# Designing a minibinder for a Spo0A C-terminal domain-containing protein

The target is a sporulation initiation factor Spo0A C-terminal domain-containing protein from Eubacteriales.

Target sequence: MEKSERIIRTIIGAEKANTHALALSVEVMADLLFRQKIPMDDIYVGSDVYPVVAKRSGKSLTAATRQIERTANLCLDALHSPLAKQYIGRTISARPTPRMLIIYLAFYVHFDKPFFEVIQEHPSLLF

Starting binder: MTVEEAARRRDQFVVEFIRADAERYLVLKVEFVAFSREVVADPRLREVRRQLLYVIRFIVRHPGPDDPEVRALADEILAEGRRRQQ

Predicted structure:
């Protein structure tokens, strides 16, 4: 089981969600961020992430997008105070978008640390 | 201000904005706007000016959803970049 799928399943809880599309999105995002070193504000999920997932999954872009964002929203619904602090690094004051969640999870999968801890230690990752 | 000092302050603003409560955010915003204008005014700080756009986007997404003064600063930075290219 991939690390990304395990983390997503843990956040969602005992529910048996289809995690594969979101997990691929997280892996594609991590490659853009950390191997290709593209600043996160220069990454557009609609053109840079979702089409790659659709191709790898053998799905239309519309179907892949819907599945990714549905699973992302299940994660967001489950990210209460202790889980948000664990996986993102702070209490959530405004609900993240699916794009923001994919970025947060990519940071956690890559660094084994929540996003806000990583950025605080390495502000240069923003640019 | 030197390039090295500007880069240090850029990074420190990111750290401070992550830590800020609502009251501290208001103070940091004023300081950040003043810092950013100082950076825009100095041609030696062009790379730091470019990097400030990423810091602004980070600030907008995390401390609060909309801050017109911070967004106006982004526009000022972009306009200055265009002027210097001509």
């Amino acid at each position: 089981m991939e690390k990304s799928e395990r983390i997503i399943r843990t956040i969602i809880g005992a529910e048996k969600a289809n995690t594969h599309a979101l997990a691929l999105s997280v892996e594609v995002m991590a490659d853009l961020l950390f191997r290709q070193k593209i600043p996160m504000d220069d990454i557009y999920v609609g053109s840079d992430v979702y089409p790659v997932v659709a191709k790898r999954s053998g799905k239309s872009l519309t179907a892949a997008t819907r599945q990714i964002e549905r699973t992302a929203n299940l994660c967001l619904d489950a990210l209460h105070s202790p889980l948000a602090k664990q996986y993102i690094g702070r209490t959530i004051s405004a609900r993240p978008t699916p794009r923001m969640l994919i970025i947060y999870l990519a940071f956690y999968v890559h660094f084994d640390k929540p996003f806000f801890e990583v950025i605080q230690e390495h502000p240069s990752l923003l640019f | 201000m030197t390039v090295e000092e500007a880069a240090r302050r850029r990074d420190q603003f990111v750290v401070e904005f992550i830590r800020a409560d609502a009251e501290r955010y208001l103070v940091l915003k004023v300081e950040f706007v003043a810092f950013s204008r100082e950076v825009v005014a100095d041609p030696r700080l062009r790379e730091v000016r470019r990097q400030l756009l990423y810091v602004i986007r980070f600030i907008v997404r995390h401390p609060g959803p909309d801050d017109p003064e911070v967004r106006a600063l982004a526009d000022e930075i972009l306009a200055e970049g265009r002027r210097r290219q001509q």

All structures and binding outcomes here are computed predictions, not measurements.

## V15I and I18Y

The starting binder is the first parent sequence, the best design so far. In its first helix, Val15 touches target Gln120, and Ile18 lies against target Phe116, Ile119 and Gln120. Is this candidate a tighter or a looser binder?

Result: Much looser, by prediction, so the parent sequence stays. Ile15 moves to target Pro123 and Tyr18 loses target Ile119. The ring may be too bulky here, though either substitution could be responsible.

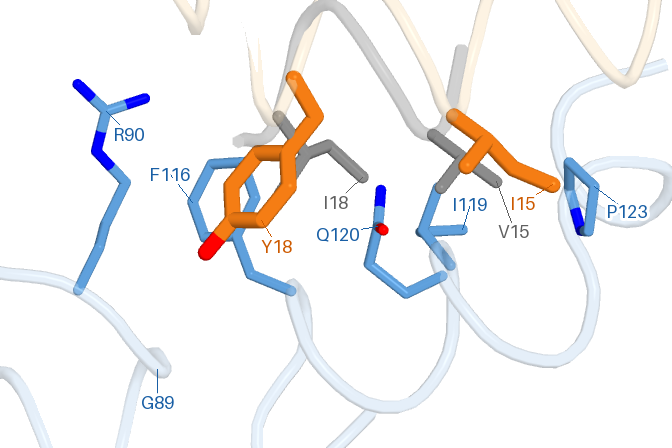
I18Y and V15I near target Phe116, Ile119, Gln120 and Pro123, with old side chains gray, new ones orange and target residues blue. These views use one predicted model apiece and draw its polar contacts as dashes; a bond that most other predictions lack is treated as absent in the text.

## R10Q and I18V

Binder Arg10 rests on target Phe127, and Ile18 on target Phe116, Ile119 and Gln120. Is binding impaired by shortening both?

Result: Yes, predicted binding is severely impaired. The candidate has no reliable modelled position, so contacts cannot explain the loss.

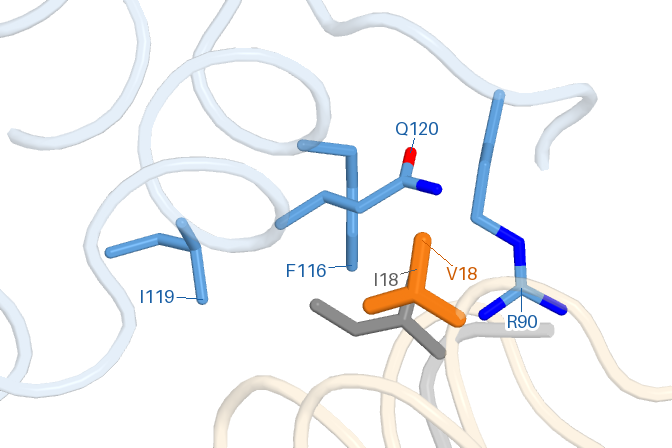
I18V near target Phe116, Ile119 and Gln120.

## I18H and H62W

Binder Ile18 shares target Phe116 with third-helix His62, which also touches target Tyr104 and Phe115. What's the verdict on this pair?

Result: Unfavourable, with far weaker predicted binding. Placement is again uncertain. A polar ring at 18 or extra bulk at 62 could be the cause.

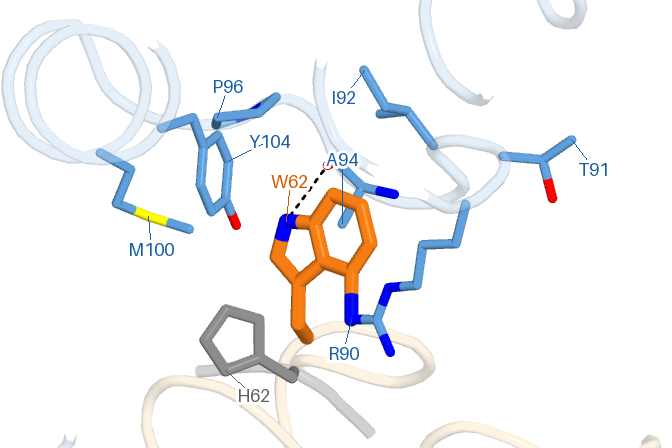
H62W near target Arg90, Pro96, Met100 and Tyr104.

## R57N and F58Y

Binder Arg57 leans on target Asp41, while Phe58 sits among target Phe115, Phe116, Ile119 and Leu126. Does the candidate bind more tightly or more loosely?

Result: More tightly, by prediction, and it becomes the parent sequence. Asn57 makes no lasting contact. Tyr58 keeps target Leu126, turns toward Met40 and Met100, and hydrogen-bonds to Asp41 and Arg99. Its hydroxyl plausibly helps, but the two substitutions are not separated.

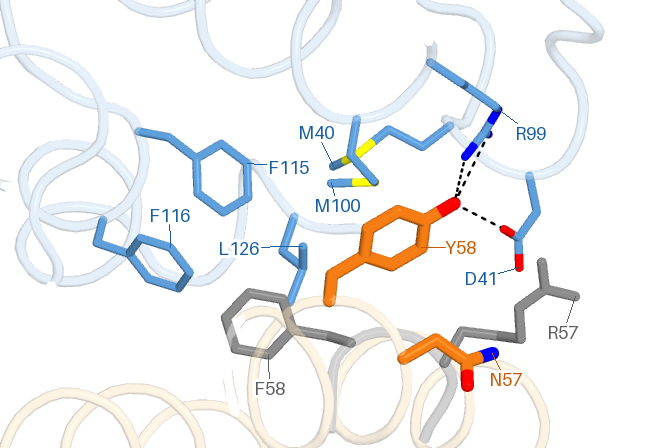
F58Y and R57N near target Met40, Asp41, Arg99 and Met100.

## R19Q, Y54H, I59F and G64A

Binder Arg19 touches target Gln120. Tyr54 covers target Met40, Asp41, Leu126 and Phe127, hydrogen-bonding to the Asp41 backbone. Ile59 meets target Arg90, Phe116 and Leu126, and loop residue Gly64 grazes target Ser93 and Ala94. Do these substitutions impair binding?

Result: Yes, the predicted loss is large. His54 gives up the hydrogen bond and target Leu126, Phe59 loses target Arg90, and Gln19 and Ala64 contribute little contact. Binder Tyr58 also leaves target Asp41. No single cause stands out.

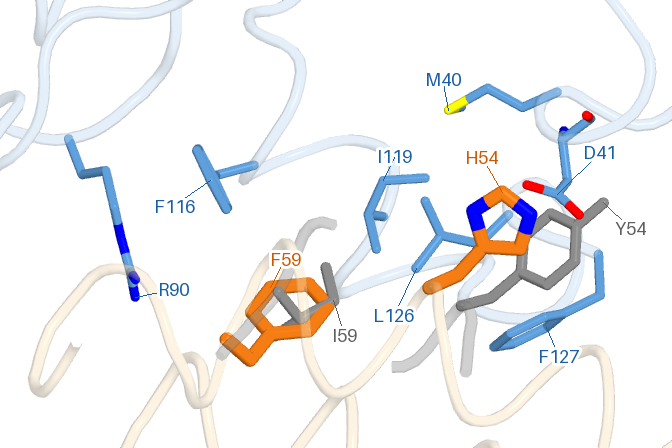
Y54H and I59F near target Asp41, Phe116, Leu126 and Phe127.

## V55P and Y58R

Binder Val55 touches target Phe127, and Tyr58 spans target Met40, Asp41, Arg99, Met100 and Leu126. What's the verdict?

Result: Unfavourable; modelled binding is much weaker. Pro55 still reaches target Phe127, but Arg58 finds no stable partner. A charge probably suits this largely nonpolar site poorly, and proline may distort the helix.

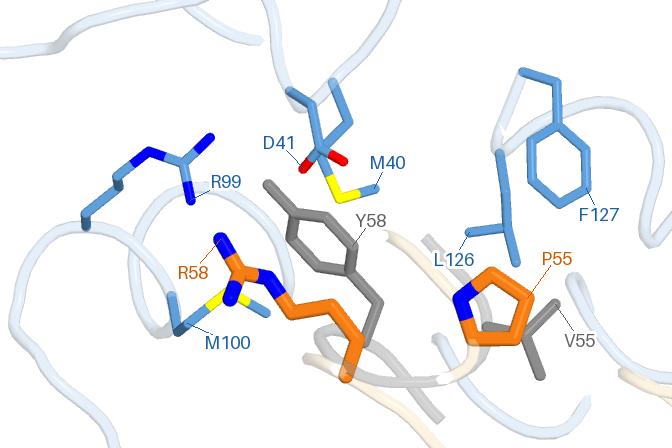
Y58R and V55P near target Met40, Met100, Leu126 and Phe127.

## V40A, N57R, H62F and P63I

Binder Val40 and Asn57 have no lasting target contacts. His62 now only brushes target Arg90, Tyr104 and Phe116. Pro63 touches target Arg90, Ile92 and Phe116, with backbone hydrogen bonds to Ser93 and Ala94. Is the candidate tighter or looser?

Result: Tighter, by prediction, and all four substitutions carry into the new parent sequence. Arg57 forms a salt bridge with target Asp41. Phe62 settles against target Ile92, Ala94 and Pro96, with backbone bonds to Ser93. Ile63 touches target Arg90, while Ala40 remains uninvolved. Charge pairing and nonpolar burial may both contribute.

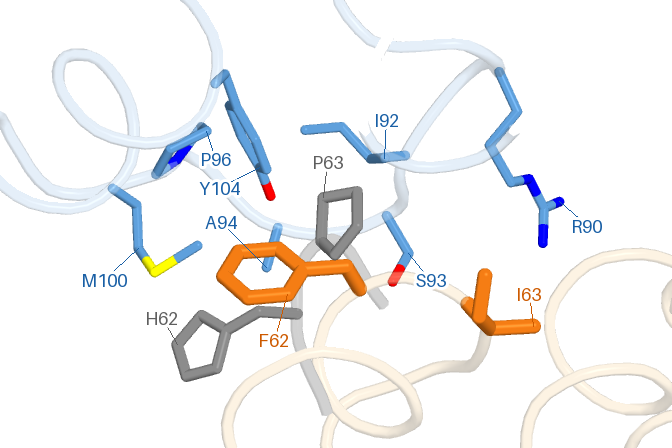
H62F and P63I near target Arg90, Ile92, Ser93, Ala94 and Pro96.

## Y58T and P65L

Binder Tyr58 touches target Met40, Met100 and Leu126 and hydrogen-bonds to Asp41 and Arg99. The binder's Pro65 has no regular contact. Is binding impaired?

Result: Yes, heavily, according to the prediction. Thr58 only skims target Leu126, and Leu65 adds no contact. Threonine is probably too short to replace the ring.

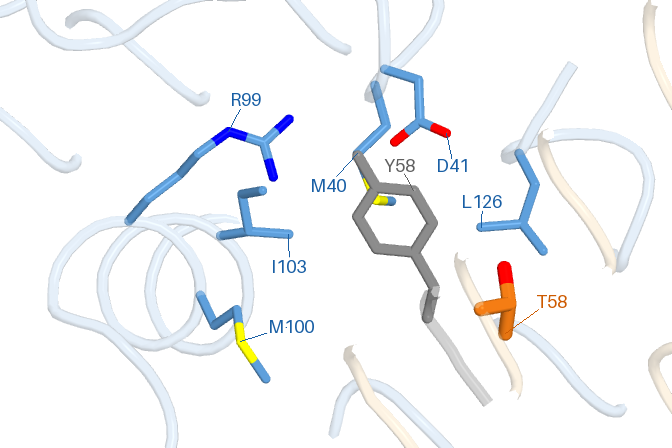
Y58T near target Met40, Asp41, Arg99, Met100 and Leu126.

## A20N and R57K

Binder loop residue Ala20 grazes target Arg90, and Arg57 pairs with target Asp41. What's the verdict on these substitutions?

Result: Neutral. Predicted binding is about unchanged, so the parent sequence stays. Asn20 gains a backbone hydrogen bond to target Arg90. Lys57 keeps the salt bridge, though it approaches the target's positive Arg99. Either basic side chain seems to serve.

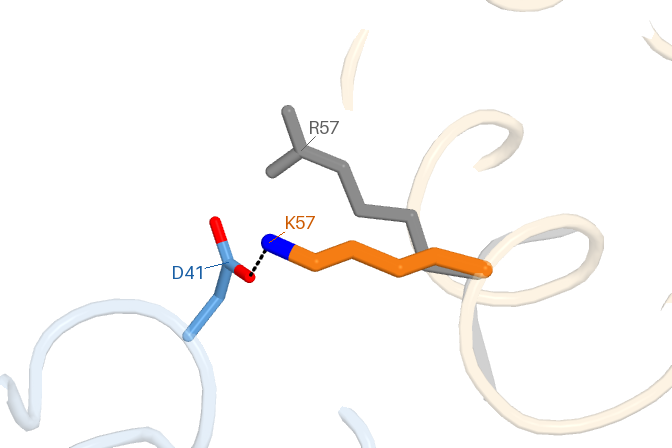
R57K beside target Asp41.

## I18V and R61I

Binder Ile18 touches target Phe116, Ile119 and Gln120. Its backbone bonds to target Arg90, and that of binder Arg61 to target Ser93. Is this candidate tighter or looser?

Result: Neither; predicted affinity roughly matches the parent sequence, which stays. Val18 loses target Ile119, but both backbone bonds survive. Valine's tolerance here points to R10Q in the earlier loss, although the parent sequence has since changed.

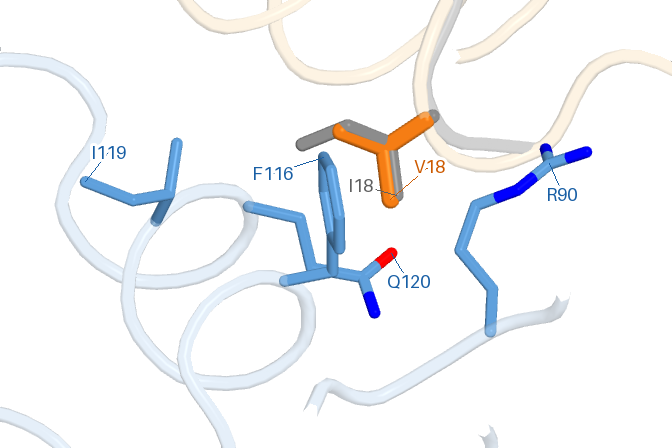
I18V near target Arg90, Phe116, Ile119 and Gln120.

## I18H, R19I, A20E and Q51Y

Binder Ile18 occupies its site beside target Phe116 and Ile119. Arg19 touches target Gln120, Ala20 brushes target Arg90, and Gln51 rests on target Phe127. Is binding impaired?

Result: Yes, modelled binding falls sharply, and the binder shifts. His18 keeps only target Gln120, Ile19 and Glu20 make glancing contacts, and Tyr51 stays on target Phe127. Lost nonpolar contact at 18 is one plausible cause.

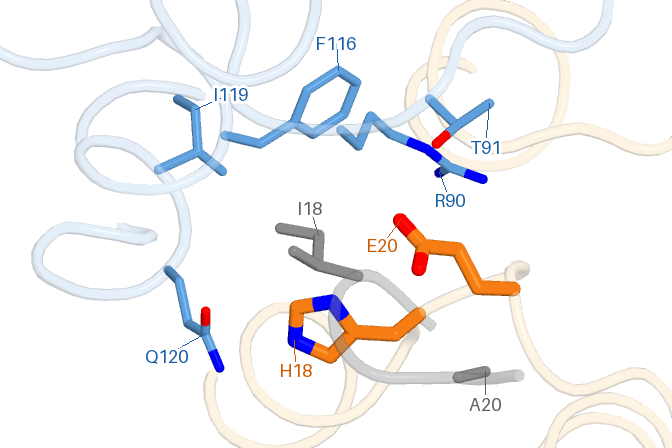
I18H and A20E near target Arg90, Thr91, Phe116 and Gln120.

## D11F and I63L

Binder Asp11 lies against target Pro123, and Ile63 against target Arg90. What's the verdict on this pair?

Result: Unfavourable, with much weaker predicted binding. No dependable bound arrangement emerges, leaving the cause open, though D11F is the more drastic chemical change.

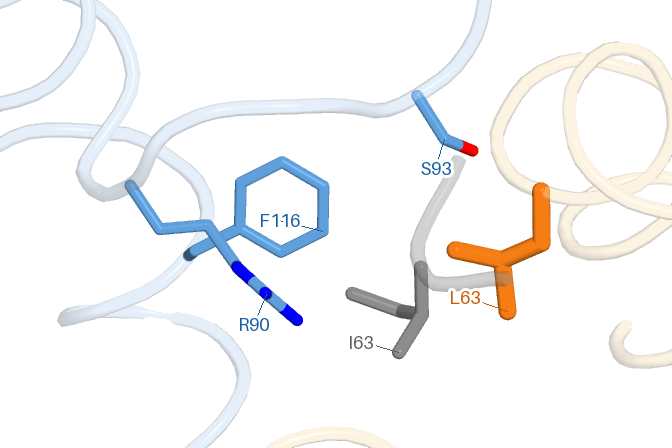
I63L, laid onto the parent sequence's pose, near target Arg90, Ser93 and Phe116.

## V14A, Y58F, F62W and I63D

Binder Val14 touches target Pro123 and Phe127, and Tyr58 hydrogen-bonds to target Asp41 and Arg99. Phe62 lies on target Ile92, Ala94 and Pro96, and Ile63 on target Arg90. Is the candidate tighter or looser?

Result: Far looser, by prediction. Ala14 makes only faint contact, and Phe58 lacks the hydrogen bonds. Trp62 spreads onto target Tyr104 and Phe116, and Asp63 forms a salt bridge with target Arg90, yet these gains do not compensate. Lost packing at 14 or crowding at 62 may matter.

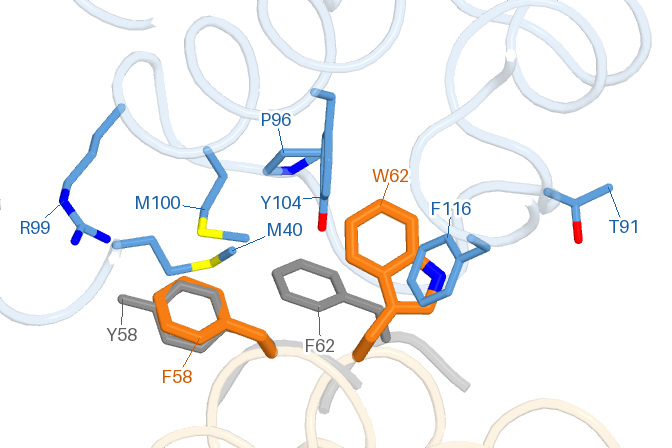
F62W and Y58F near target Met40, Pro96, Met100, Tyr104 and Phe116.

## V14L and Y58V

Binder Val14 sits on target Pro123 and Phe127, while Tyr58 reaches target Met40, Asp41, Arg99, Met100 and Leu126. Do the substitutions impair binding?

Result: Yes, predicted binding is greatly weakened. Leu14 trades target Phe127 for Leu126, and Val58 touches only target Ile119. Being nonpolar is apparently not enough at 58 without a ring's size.

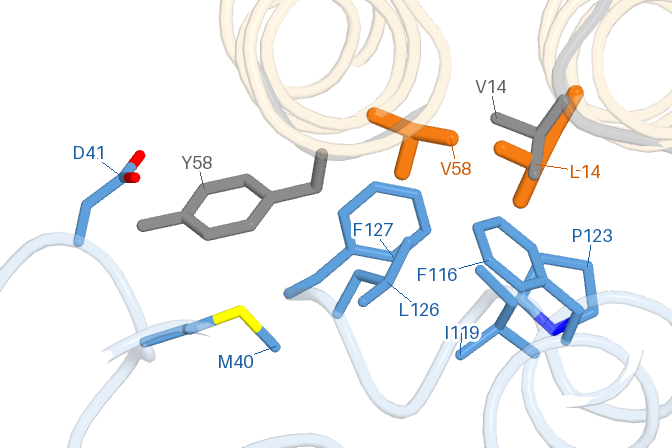
Y58V and V14L near target Ile119, Pro123, Leu126 and Phe127.

## I18R and Y54T

Binder Ile18 meets target Arg90, Phe116, Ile119 and Gln120, and Tyr54 lies on target Asp41 and Phe127. What's the verdict?

Result: Unfavourable. Predicted binding is weaker, though less drastically, and the binder shifts. Thr54 hydrogen-bonds to target Asp41, but Arg18 loses target Ile119 and approaches target Arg90. Repulsion between the arginines is a likely cost.

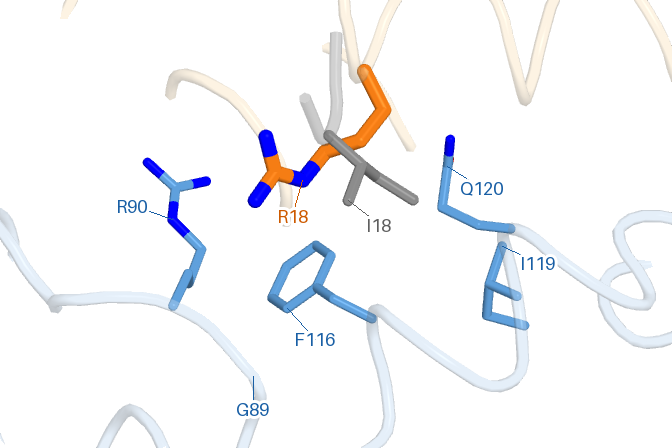
I18R near target Arg90, Phe116, Ile119 and Gln120.

## R10I and I18Y

Binder Arg10 touches target Phe127, and Ile18 fills the site by target Phe116 and Ile119. Is this variant tighter or looser?

Result: Much looser, by prediction, with no trustworthy placement. The loss echoes earlier candidates that changed Arg10 or introduced Tyr18, and cannot be assigned to either.

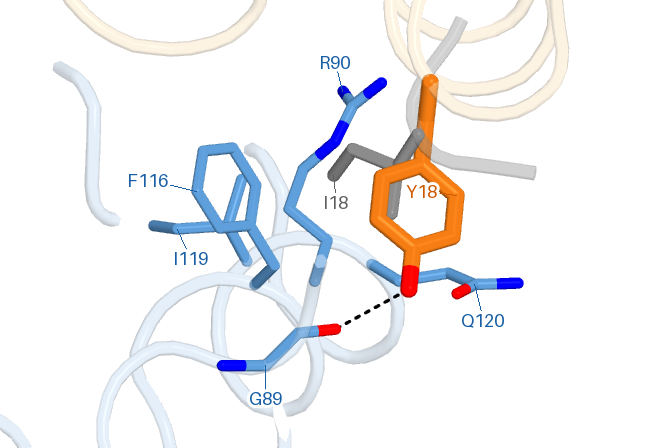
I18Y near target Arg90, Phe116, Ile119 and Gln120.

## R19S and Y54L

Binder Arg19 rests on target Gln120, and Tyr54 on target Asp41 and Phe127. Is binding impaired?

Result: No, predicted binding is roughly preserved, and the parent sequence stays. Ser19 only brushes target Gln120, while Leu54 retains both of tyrosine's partners. A sizeable nonpolar side chain appears sufficient at 54.

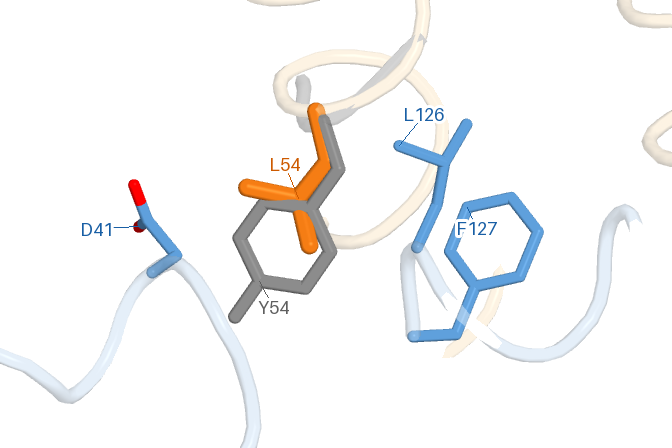
Y54L near target Asp41, Leu126 and Phe127.

## Y58F, F62S, I63F and A72R

Binder Tyr58 hydrogen-bonds to target Asp41 and Arg99, Phe62 covers target Ile92, Ala94 and Pro96, and Ile63 touches target Arg90. The binder's Ala72 has no lasting contact. What's the verdict?

Result: Neutral. Computed binding is about the same, and the parent sequence stays. Phe58 moves among target Phe115, Phe116, Ile119 and Leu126. Ser62 and Phe63 both touch target Phe116, and Arg72 remains uninvolved. Better burial at 58 may offset the ring lost at 62.

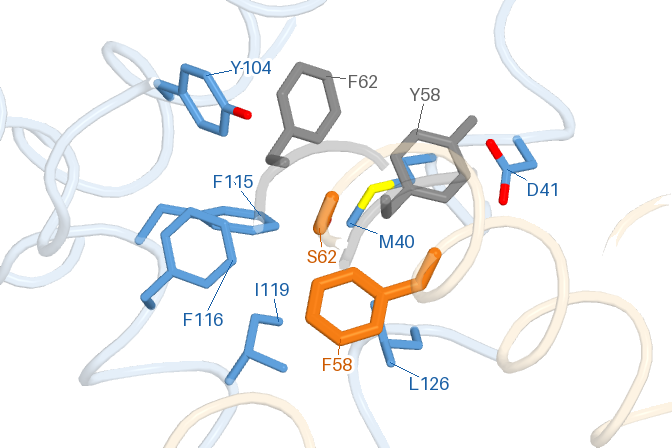
Y58F and F62S near target Phe115, Phe116, Ile119 and Leu126.

## Y58F and R84Q

Binder Tyr58 faces target Met40, Asp41, Arg99, Met100 and Leu126, while fourth-helix Arg84 makes no regular contact. Is the candidate tighter or looser?

Result: Tighter, by prediction, and it becomes the parent sequence. Phe58 nestles among target Phe115, Phe116, Ile119 and Leu126, and binder Tyr54 regains a hydrogen bond to target Asp42. Gln84 stays off the interface, so Y58F is the likelier contributor. Since the reverse substitution accompanied an earlier gain, the preferred ring probably depends on its neighbours.

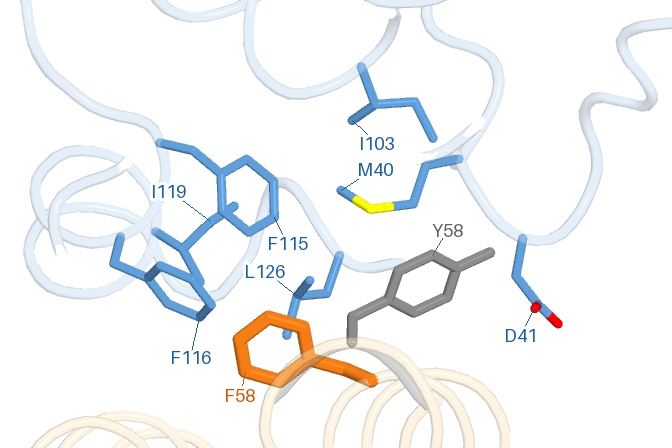
Y58F near target Phe115, Phe116, Ile119 and Leu126.

## What the target wants from a binder

The best design overall is this last candidate: MTVEEAARRRDQFVVEFIRADAERYLVLKVEFVAFSREVAADPRLREVRRQLLYVIRFIVRFIGPDDPEVRALADEILAEGRRQQQ

It differs from the start by V40A, H62F, P63I and R84Q. Its predicted binding is far better, and its interface is modelled with confidence.

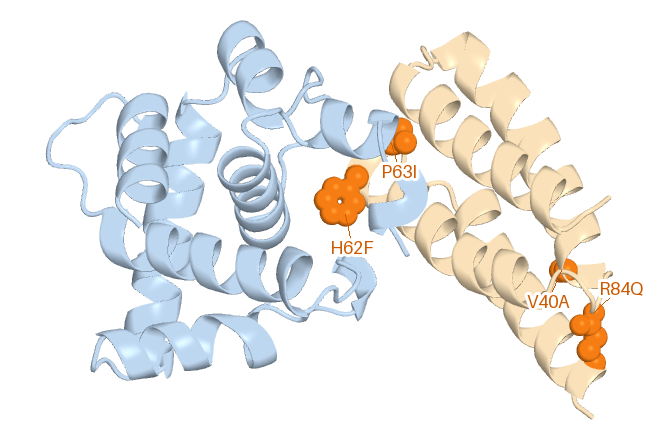
The final complex, with the target pale blue, the binder pale orange and side chains that differ from the start as orange spheres.

The predictions favour nonpolar coverage of target Phe115, Phe116, Ile119 and Leu126. Binder position 58 does best with an aromatic ring, phenylalanine in the final setting. Beside it, Phe62 now reaches target Met40, Met100, Ile103, Tyr104, Phe115 and Phe116. Position 18 favours a compact branched side chain, isoleucine or in one setting valine, and Val14 covers target Pro123 and Leu126.

Around this core, the predictions favour tyrosine or leucine at binder position 54, against target Phe127, and a positive charge at 57, opposite target Asp41. Binder Arg10 also touches target Phe127 and seems worth keeping, while 19 and 61 tolerate some change.

The substitutions to avoid, judging from candidates that each carried several, are small or charged residues at 58, rings or arginine at 18, proline at 55 and tryptophan at 62.